# Antibody mutations at the surface of an S1 motif protein

An arginine following two glutamates in a loop marked the binding site on the target, an S1 motif domain-containing protein from Lachnospiraceae. The binder was an antibody Fv. All structures and binding outcomes here were computed, and none came from an assay.

Target sequence: MLVRILNVRRESLEGMGVNADVKSVTQDTQHENLKKCRVQSKYAGKVTDVYNGVVYIRLSNGANAVAYACYDYRTPGEKDDVSFAVTKIDEERGVAVGIITRIIRQNL

Starting design: VH: QVQLQQPGAELVKPGASVKLSCKASGYPFTYSAMHWVKQRPGRGLEWIGRIYFNTRKTAYNEKFKSKATLTVDKPSSTAYMALSSLTSADSAVYYCARLADEFGPGDNYWGQGTTLTVSS VL: QAVVTQESALTTSPGETVTLTCRSSTGAVTDGYDPNWVQEKPDHLFTGLIGGRNNRVPGVPARFSGSLIGDKAALTITGGQTEDEAIYFCALGYGKHWVFGGGTKLTVL

This is the structural model for those sequences.
């Protein structure tokens, strides 16, 4: 009952080294942006996605953030401009974690 | 929608290595982990490990630490698991999966699995 | 090493409510264990149902719900249907590591 052979494995082995070098360079920029975030500091940001109650934000300093709460009475939506307060840095995920302190502007 | 795409089957010889792939789409997966799970007949599910796409940080079940190596290619949204020094005990179905935590509620999605057969 | 324990088998009937449980050897299950529930149907068709406590995966029928009952995580199927006959696994997070339960075979007669 064996229908597949080793073609995929051969191709995969040949390509891996080159891809790893390229990825290494681009990863450093994203990591450096997270270092700009300080716990208890506020940053402006734009909502990039809302998924199952979680709000994803790109901060104006380039760092990525995740909000678990929103103190504005309105519900944040994609493309909204928000003020975000950092409560912790999650280095495993590479994100600042915190709360939306207010919605600056909702996109219509 | 969220999709985790895996090849259906791989046939390899004992002592060889294989690299299994899992292409993710339809989700903001950058900050999330990809988990890998082994299923053998009658043995339930065994968690192998996970890797975050953004940071490439890994965690492994100690049982698999010398067997499996997890990597990601962020531009192609693809996670990989390399299995080395294959034996018949490695014959199983291998799944990539999302498992939800406090910052990814409801993020529980599974690939269709890759059936790995290690046979001489 | 943590062990996650589930009922090996349960039987229910169409329209009945059934509850599956998921116990940790380390103590009471809390939200911090991030209980995840997955359904397995033939042939190796895995569908995530619950991702963390009571967070139903988008598109999963409302009859599936997650909760904490006593010291355990629970999956409740309210008004079970014949297509719910399957094997149900739970997974619990222990910091960086995860453990699956042995799975519950649910029979719907």
């Amino acid at each position: 009952m064996l229908v597949r052979i080793l073609n995929v494995r051969r191709e995969s082995l040949e390509g891996m080294g080159v891809n790893a070098d390229v990825k290494s360079v681009t990863q450093d920029t994203q990591h450096e942006n997270l270092k700009k975030c300080r716990v208890q500091s506020k940053y402006a940001g734009k909502v990039t996605d809302v998924y199952n109650g979680v709000v994803y934000i790109r901060l104006s300093n380039g760092a990525n953030a995740v909000a678990y709460a929103c103190y504005d009475y309105r519900t944040p939506g994609e493309k909204d401009d928000v003020s975000f307060a950092v409560t912790k840095i999650d280095e495993e995920r590479g994100v600042a974690v915190g709360i939306i302190t207010r919605i600056i502007r909702q996109n219509l | 929608q969220v999709q985790l795409q895996q090849p259906g089957a791989e046939l390899v010889k004992p002592g060889a290595s294989v690299k299994l792939s899992c292409k993710a789409s339809g989700y903001p997966f950058t900050y999330s982990a990809m988990h890998w799970v082994k299923q053998r007949p009658g043995r339930g599910l065994e968690w192998i490990g996970r890797i975050y796409f953004n940071t490439r940080k890994t965690a492994y079940n100690e049982k698999f630490k010398s067997k499996a190596t997890l990597t990601v290619d962020k531009p192609s949204s693809t996670a990989y698991m390399a299995l080395s020094s294959l034996t018949s005990a490695d014959s199983a179905v291998y799944y990539c999966a999302r498992l939800a935590d406090e910052f990814g509620p409801g993020d529980n999605y599974w690939g269709q699995g890759t059936t790995l057969t290690v046979s001489s | 090493q943590a062990v996650v324990t589930q009922e090996s088998a349960l039987t229910t009937s169409p329209g009945e409510t059934v509850t599956l449980t998921c116990r940790s050897s380390t103590g009471a299950v809390t939200d911090g264990y991030d209980p995840n529930w997955v359904q397995e149907k033939p042939d190796h068709l895995f569908t995530g149902l619950i991702g963390g406590r009571n967070n139903r995966v988008p598109g999963v029928p409302a009859r599936f719900s997650g909760s904490l009952i006593g010291d355990k995580a629970a999956l409740t199927i309210t008004g079970g249907q014949t297509e719910d006959e399957a094997i149900y696994f739970c997974a619990l997070g222990y910091g960086k590591h995860w453990v699956f339960g042995g799975g519950t075979k649910l029979t719907v007669l």

Binder residues are labelled HC (heavy chain) or LC (light chain) and numbered sequentially along each chain; unlabelled residues are the target's. Initially, HC CDR2 faced the loop bearing E92 and R93, while HC CDR3 reached across R93, V54, V66 and V97. Each step mutated the template, meaning the best design so far, which changed only where stated.

## 1. HC positions 27, 101 and 109

The HC mutations Y to E at position 27, D to T at 101 and Y to L at 109 were computed to be roughly neutral for binding. HC E27 still lay against Y51, but the salt bridge from HC D101 to R93 and the hydrogen bond from HC Y109 to Y51 disappeared. The binder shifted, and new backbone hydrogen bonds to R93 may have compensated.

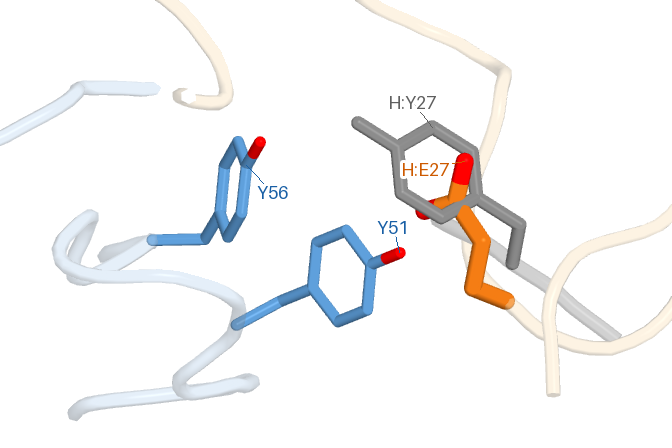
Y to E at HC position 27, with the old side chain gray, the new one orange and target Y51 and Y56 blue. In every panel, a dashed line is a polar contact in that particular model; the description keeps to bonds found in a majority of the models.

## 2. HC positions 52, 55 and 56

With Y to R at HC position 52, T to Y at 55 and R to N at 56, predicted affinity sank far below the template's. The original residues had contacted E92, R93 and Q27. The variant could not be placed reliably on the target, so its contacts offered no explanation.

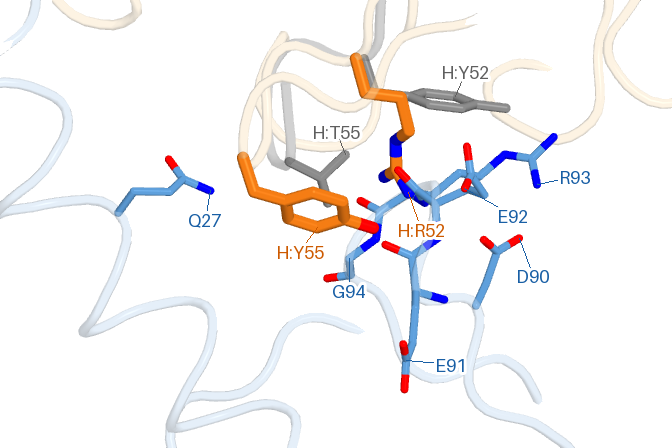
T to Y at HC position 55 and Y to R at 52, overlaid on the earlier pose near target Q27, E92 and R93.

## 3. HC positions 103 and 109

Once F to Y at HC position 103 and Y to M at 109 were introduced, modelled affinity rose, and the variant became the template. In a shifted pose, HC Y103 kept Y68 and V97 and exchanged V66 for K88. HC M109 gave up the hydrogen bond to Y51, but HC V2 and HC P28 settled against that ring. Neither mutation could be credited alone.

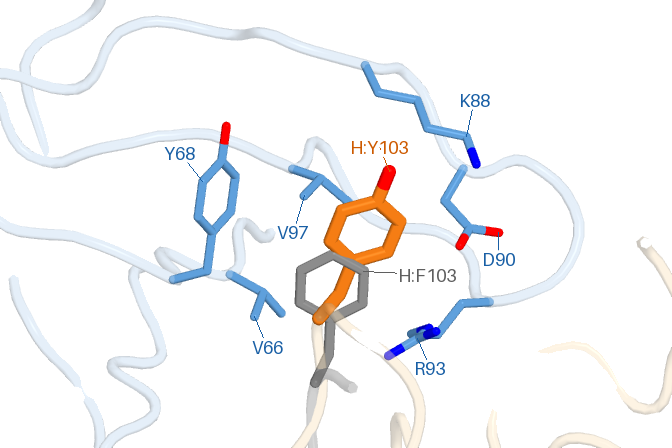
F to Y at HC position 103, among target V66, Y68, K88 and V97.

## 4. HC position 103 and LC position 34

Against the template, Y to F at HC position 103 with D to N at LC position 34 was predicted to bind worse. The HC ring moved from Y68 and K88 toward V66 and R93, and HC P28 left Y51 and Y56. LC position 34 made no stable contact before or after, although an indirect effect remained possible.

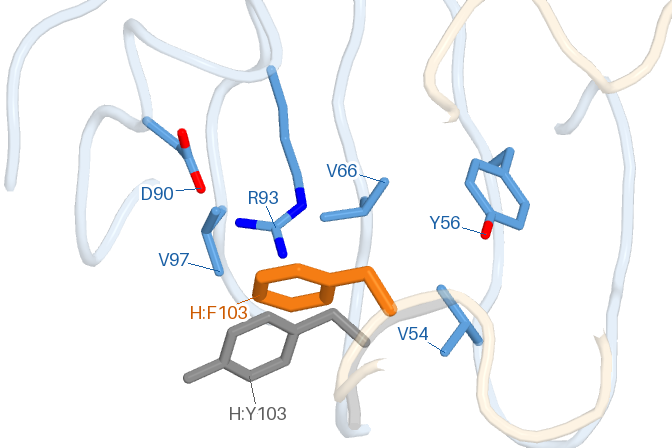
Y to F at HC position 103 near target V66, R93 and V97, with the old binder overlaid on the new pose.

## 5. HC positions 54 and 109

N to S at HC position 54 and M to Y at 109 were computed to favor binding, and both entered the template. HC S54, also small and polar, preserved the hydrogen bond to the R93 backbone, while HC Y109 only grazed Y51. A new hydrogen bond from the HC E102 backbone to R93 may have contributed.

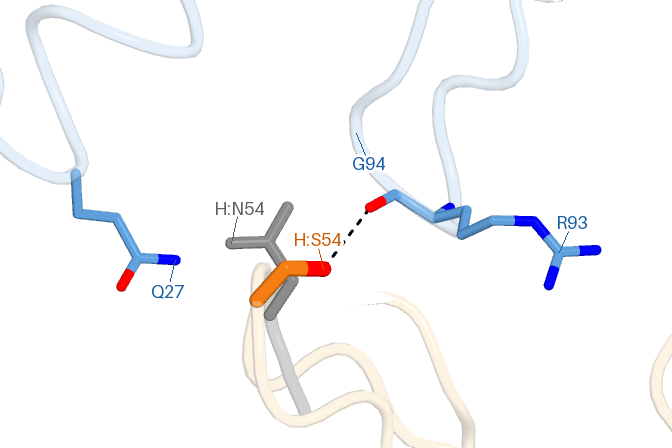
N to S at HC position 54, beside target Q27, R93 and G94.

## 6. HC position 103

For Y to S at HC position 103, expected affinity dropped far below the template's. Serine hydrogen-bonded to D90 and touched R93, but the packing against Y68 and V97 vanished and the binder moved. This isolated mutation suggested that a small polar group could not replace a ring on that largely hydrophobic patch.

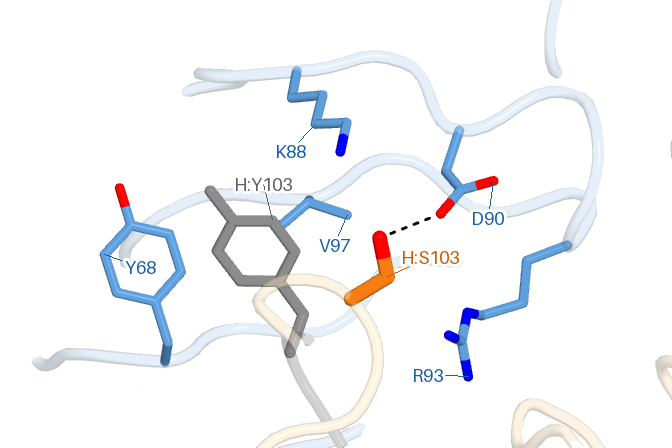
Y to S at HC position 103, among target Y68, D90, R93 and V97.

## 7. HC positions 31, 55 and 107

With Y to L at HC position 31, T to S at 55 and D to A at 107, predicted affinity fell. HC L31 still met Y56 and N64 but lost the N64 hydrogen bond and the contacts with R93 and V95. HC S55 kept the bond to the E92 backbone, whereas HC A107 lacked the aspartate's bonds to Y51 and N52. These polar losses plausibly shared the cost.

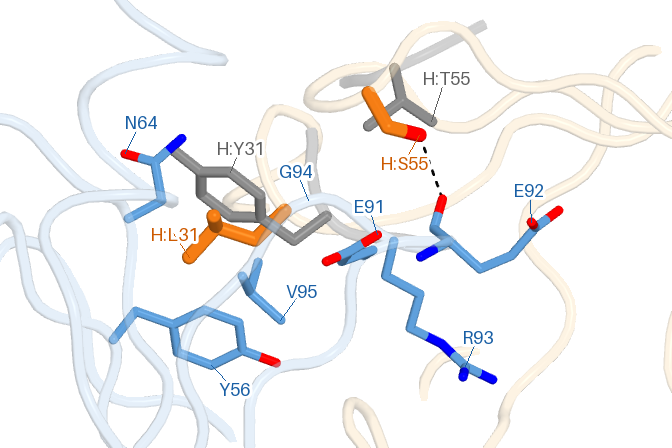
Y to L at HC position 31 and T to S at 55, near target Y56, N64, E92 and V95.

## 8. HC positions 53, 54 and 103

A variant with F to P at HC position 53, S to N at 54 and Y to F at 103 was modelled to bind better than the template, and replaced it. HC N54 hydrogen-bonded to the backbone of G94 as well as R93. HC F103 covered Y68, K88 and V97, so the hydroxyl appeared dispensable. HC P53 had no stable target contact but might have stiffened its loop.

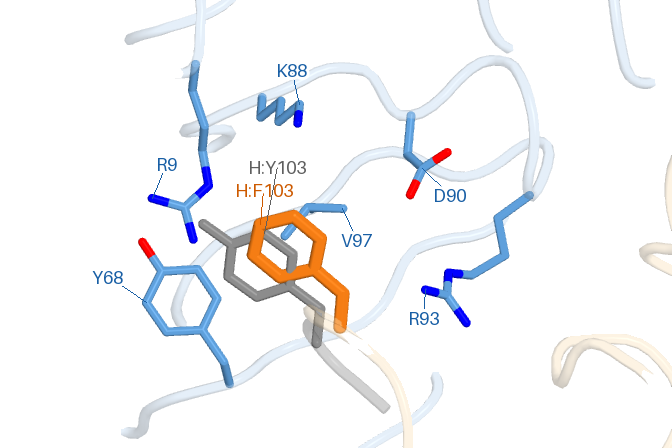
Y to F at HC position 103 near target Y68, K88 and V97, with the old binder overlaid on the new pose.

## 9. HC positions 32 and 50 and LC position 93

S to G at HC position 32, R to N at HC position 50 and G to R at LC position 93 were computed to be strongly unfavorable for binding. The shorter, neutral HC N50 lost the salt bridge to E92, a likely contributor, and HC Y31 parted from N64. HC G32 only brushed R93, and LC R93 found no lasting partner on the target.

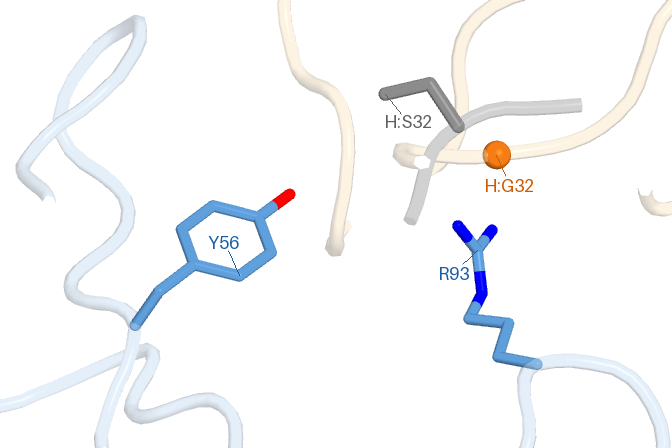
S to G at HC position 32, beside target Y56 and R93.

## 10. HC positions 55 and 57 and LC position 95

For T to N at HC position 55, K to H at HC position 57 and G to Q at LC position 95, predicted affinity lay far below the template's. Both HC positions kept their E92 contacts and LC Q95 made no stable contact, so local changes explained little. The binder did shift, costing HC Y31 its hydrogen bonds to N64 and R93 and its contact with V95.

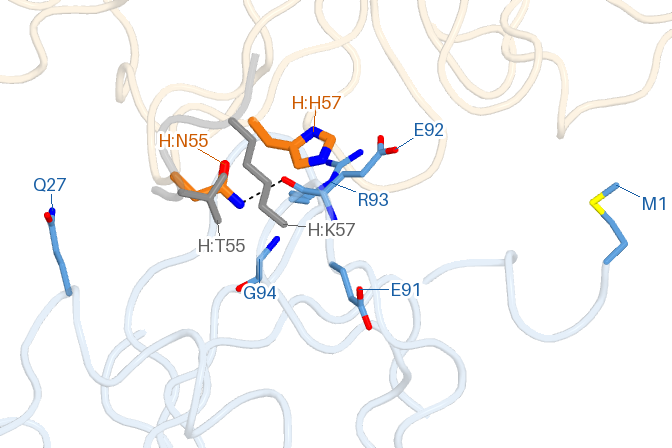
T to N at HC position 55 and K to H at 57, near target E91, E92 and R93.

## 11. HC position 104

With G to H at HC position 104, modelled affinity fell sharply. Glycine had only skimmed V54 and R93; histidine rested on Y51 and hydrogen-bonded to Y56. However, the pose changed, HC P105 left Y51 and V54, and HC Y31 lost its backbone bond to R93. The loop probably needed glycine's small size or flexibility.

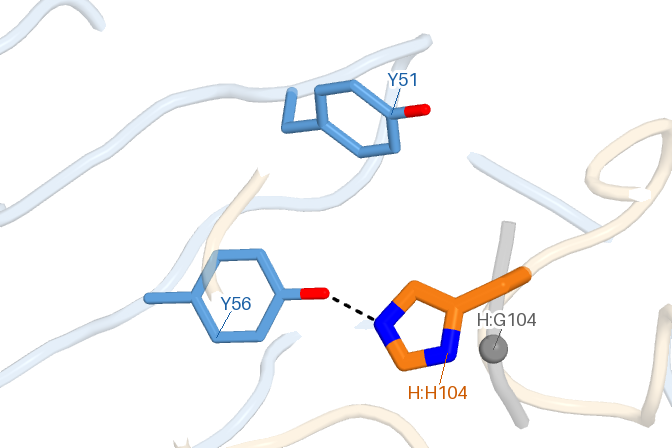
G to H at HC position 104 near target Y51 and Y56, with the old binder overlaid on the new pose.

## 12. HC position 52 and LC position 32

Relative to the template, Y to V at HC position 52 with G to I at LC position 32 was predicted to bind far worse. HC Y52 had spanned E92 and R93, whereas the shorter valine reached only R93. In the altered pose, HC N54 lost G94 and HC P105 lost Y51 and V54. LC I32 had no stable contact, leaving its share unresolved.

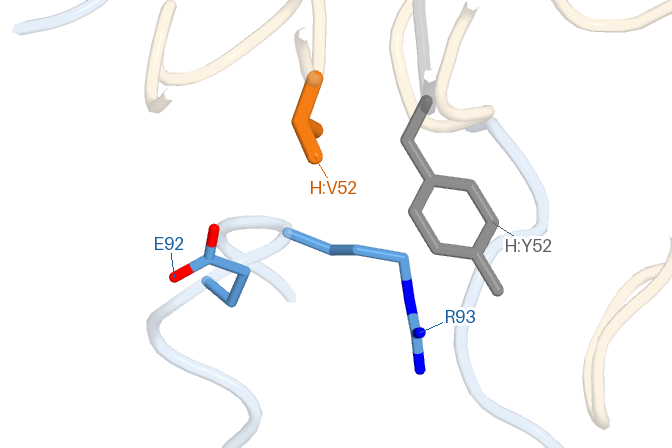
Y to V at HC position 52, beside target E92 and R93.

## 13. HC position 106

G to K at HC position 106 was computed to improve binding and entered the template. Lysine, like glycine, made only glancing contact with N52. The gain belonged to this mutation alone, but the contacts did not explain it.

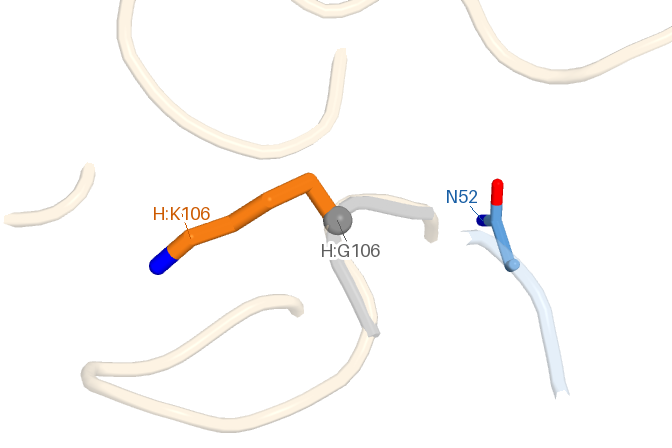
G to K at HC position 106, beside target N52.

## 14. HC positions 26 and 52

For G to E at HC position 26 and Y to L at 52, expected affinity sank far below the template's. HC E26 merely grazed R10 and Y51. HC L52 still lay against E92 and R93, although the HC E102 backbone lost its bond to R93. A flat aromatic ring may have suited this loop better than leucine, but the effect was not isolated.

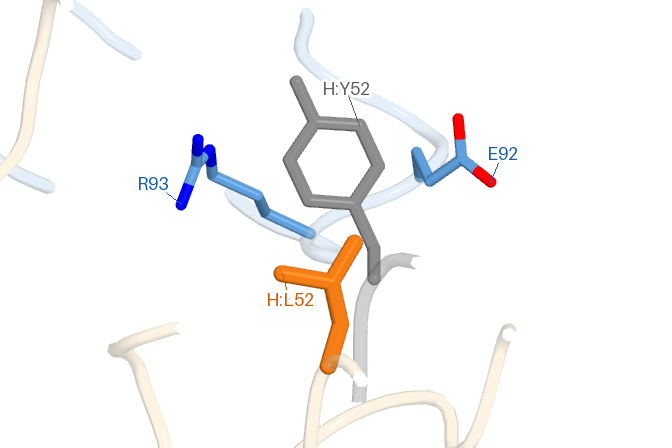
Y to L at HC position 52, beside target E92 and R93.

## 15. HC positions 52 and 107

After Y to R at HC position 52 and D to L at 107, predicted affinity fell steeply. HC R52 gained a salt bridge to E92 but brought positive charge close to R93, probably offsetting that attraction. Nonpolar HC L107 lost the hydrogen bonds to Y51 and N52, and in the shifted pose HC Y31 lost those to N64 and R93.

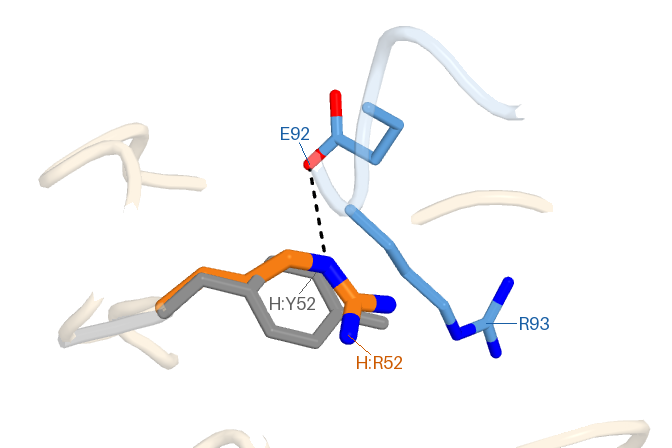
Y to R at HC position 52 near target E92 and R93, with the old binder overlaid on the new pose.

## 16. HC positions 32, 104 and 105

A variant with S to H at HC position 32, G to P at 104 and P to R at 105 was modelled to bind far worse than the template. HC H32 gained hydrogen bonds to Y56 and R93, and HC P104 met Y51 and N52. HC R105, however, abandoned the proline's packing against Y51 and V54. Reshaping the loop apparently cost more than the new contacts returned.

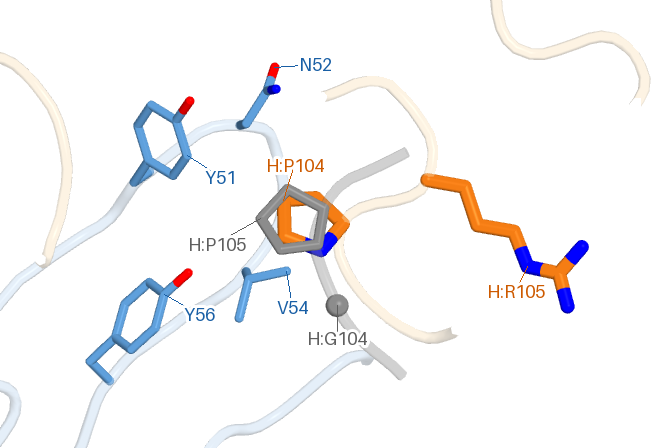
G to P at HC position 104 and P to R at 105 near target Y51, N52 and V54, with the old binder overlaid on the new pose.

## 17. HC positions 50, 57 and 109

R to G at HC position 50, K to Y at 57 and Y to S at 109 were computed to weaken binding greatly. HC Y57 still touched E92, and HC S109 gave up only a marginal Y51 contact. As in step 9, losing the salt bridge from HC R50 to E92 was a plausible cause, although the repositioned binder gained one between LC K96 and D90.

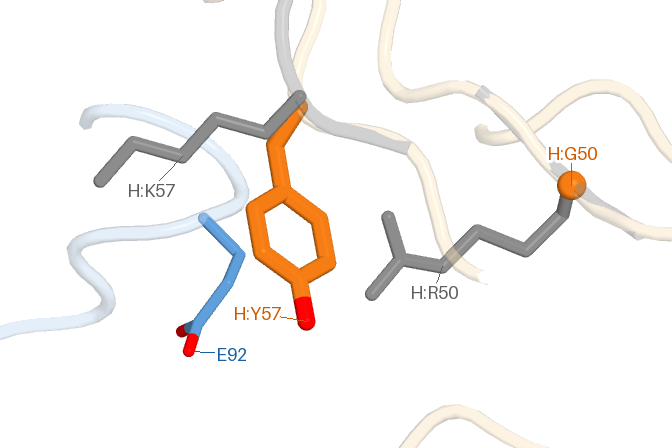
K to Y at HC position 57 and R to G at 50 near target E92, with the old binder overlaid on the new pose.

## The final design and the target's preferences

The best design came from step 13 and was predicted to bind far better than the start. Because HC positions 54, 103 and 109 had reverted, it differed only by F to P at HC position 53 and G to K at 106.

Final design: VH: QVQLQQPGAELVKPGASVKLSCKASGYPFTYSAMHWVKQRPGRGLEWIGRIYPNTRKTAYNEKFKSKATLTVDKPSSTAYMALSSLTSADSAVYYCARLADEFGPKDNYWGQGTTLTVSS VL: QAVVTQESALTTSPGETVTLTCRSSTGAVTDGYDPNWVQEKPDHLFTGLIGGRNNRVPGVPARFSGSLIGDKAALTITGGQTEDEAIYFCALGYGKHWVFGGGTKLTVL

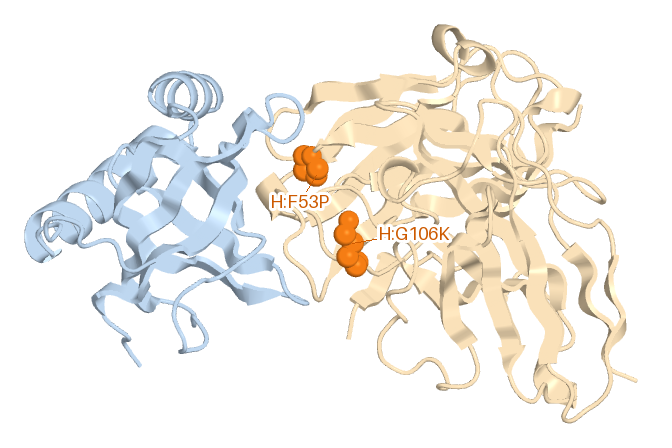
The final complex, with the target pale blue, the binder pale orange and side chains differing from the start as orange spheres.

Around E92 and R93, the predictions favored complementary charges: HC R50 and LC K96 paired with E92, and HC D101 with R93. They also favored tyrosine at HC position 52, lying across both residues, and small polar side chains at HC positions 54 and 55 to bond the loop's backbone.

On the neighboring surface, they favored an aromatic ring at HC position 103 against Y68 and V97, followed by glycine and then a proline against Y51 and V54. HC Y31 combined packing with a hydrogen bond to N64, and HC D107 bonded to Y51 and N52. HC P53 and HC K106 had little or no target contact, and only the lysine's benefit was isolated.

The predictions argued most directly against serine at HC position 103 and added bulk at HC position 104. Replacing HC Y31, HC R50, HC Y52, HC K57, HC P105 or HC D107 also accompanied weaker predicted binding, though always alongside other mutations. New hydrogen bonds or salt bridges did not rescue variants that lost the packing of HC CDR3.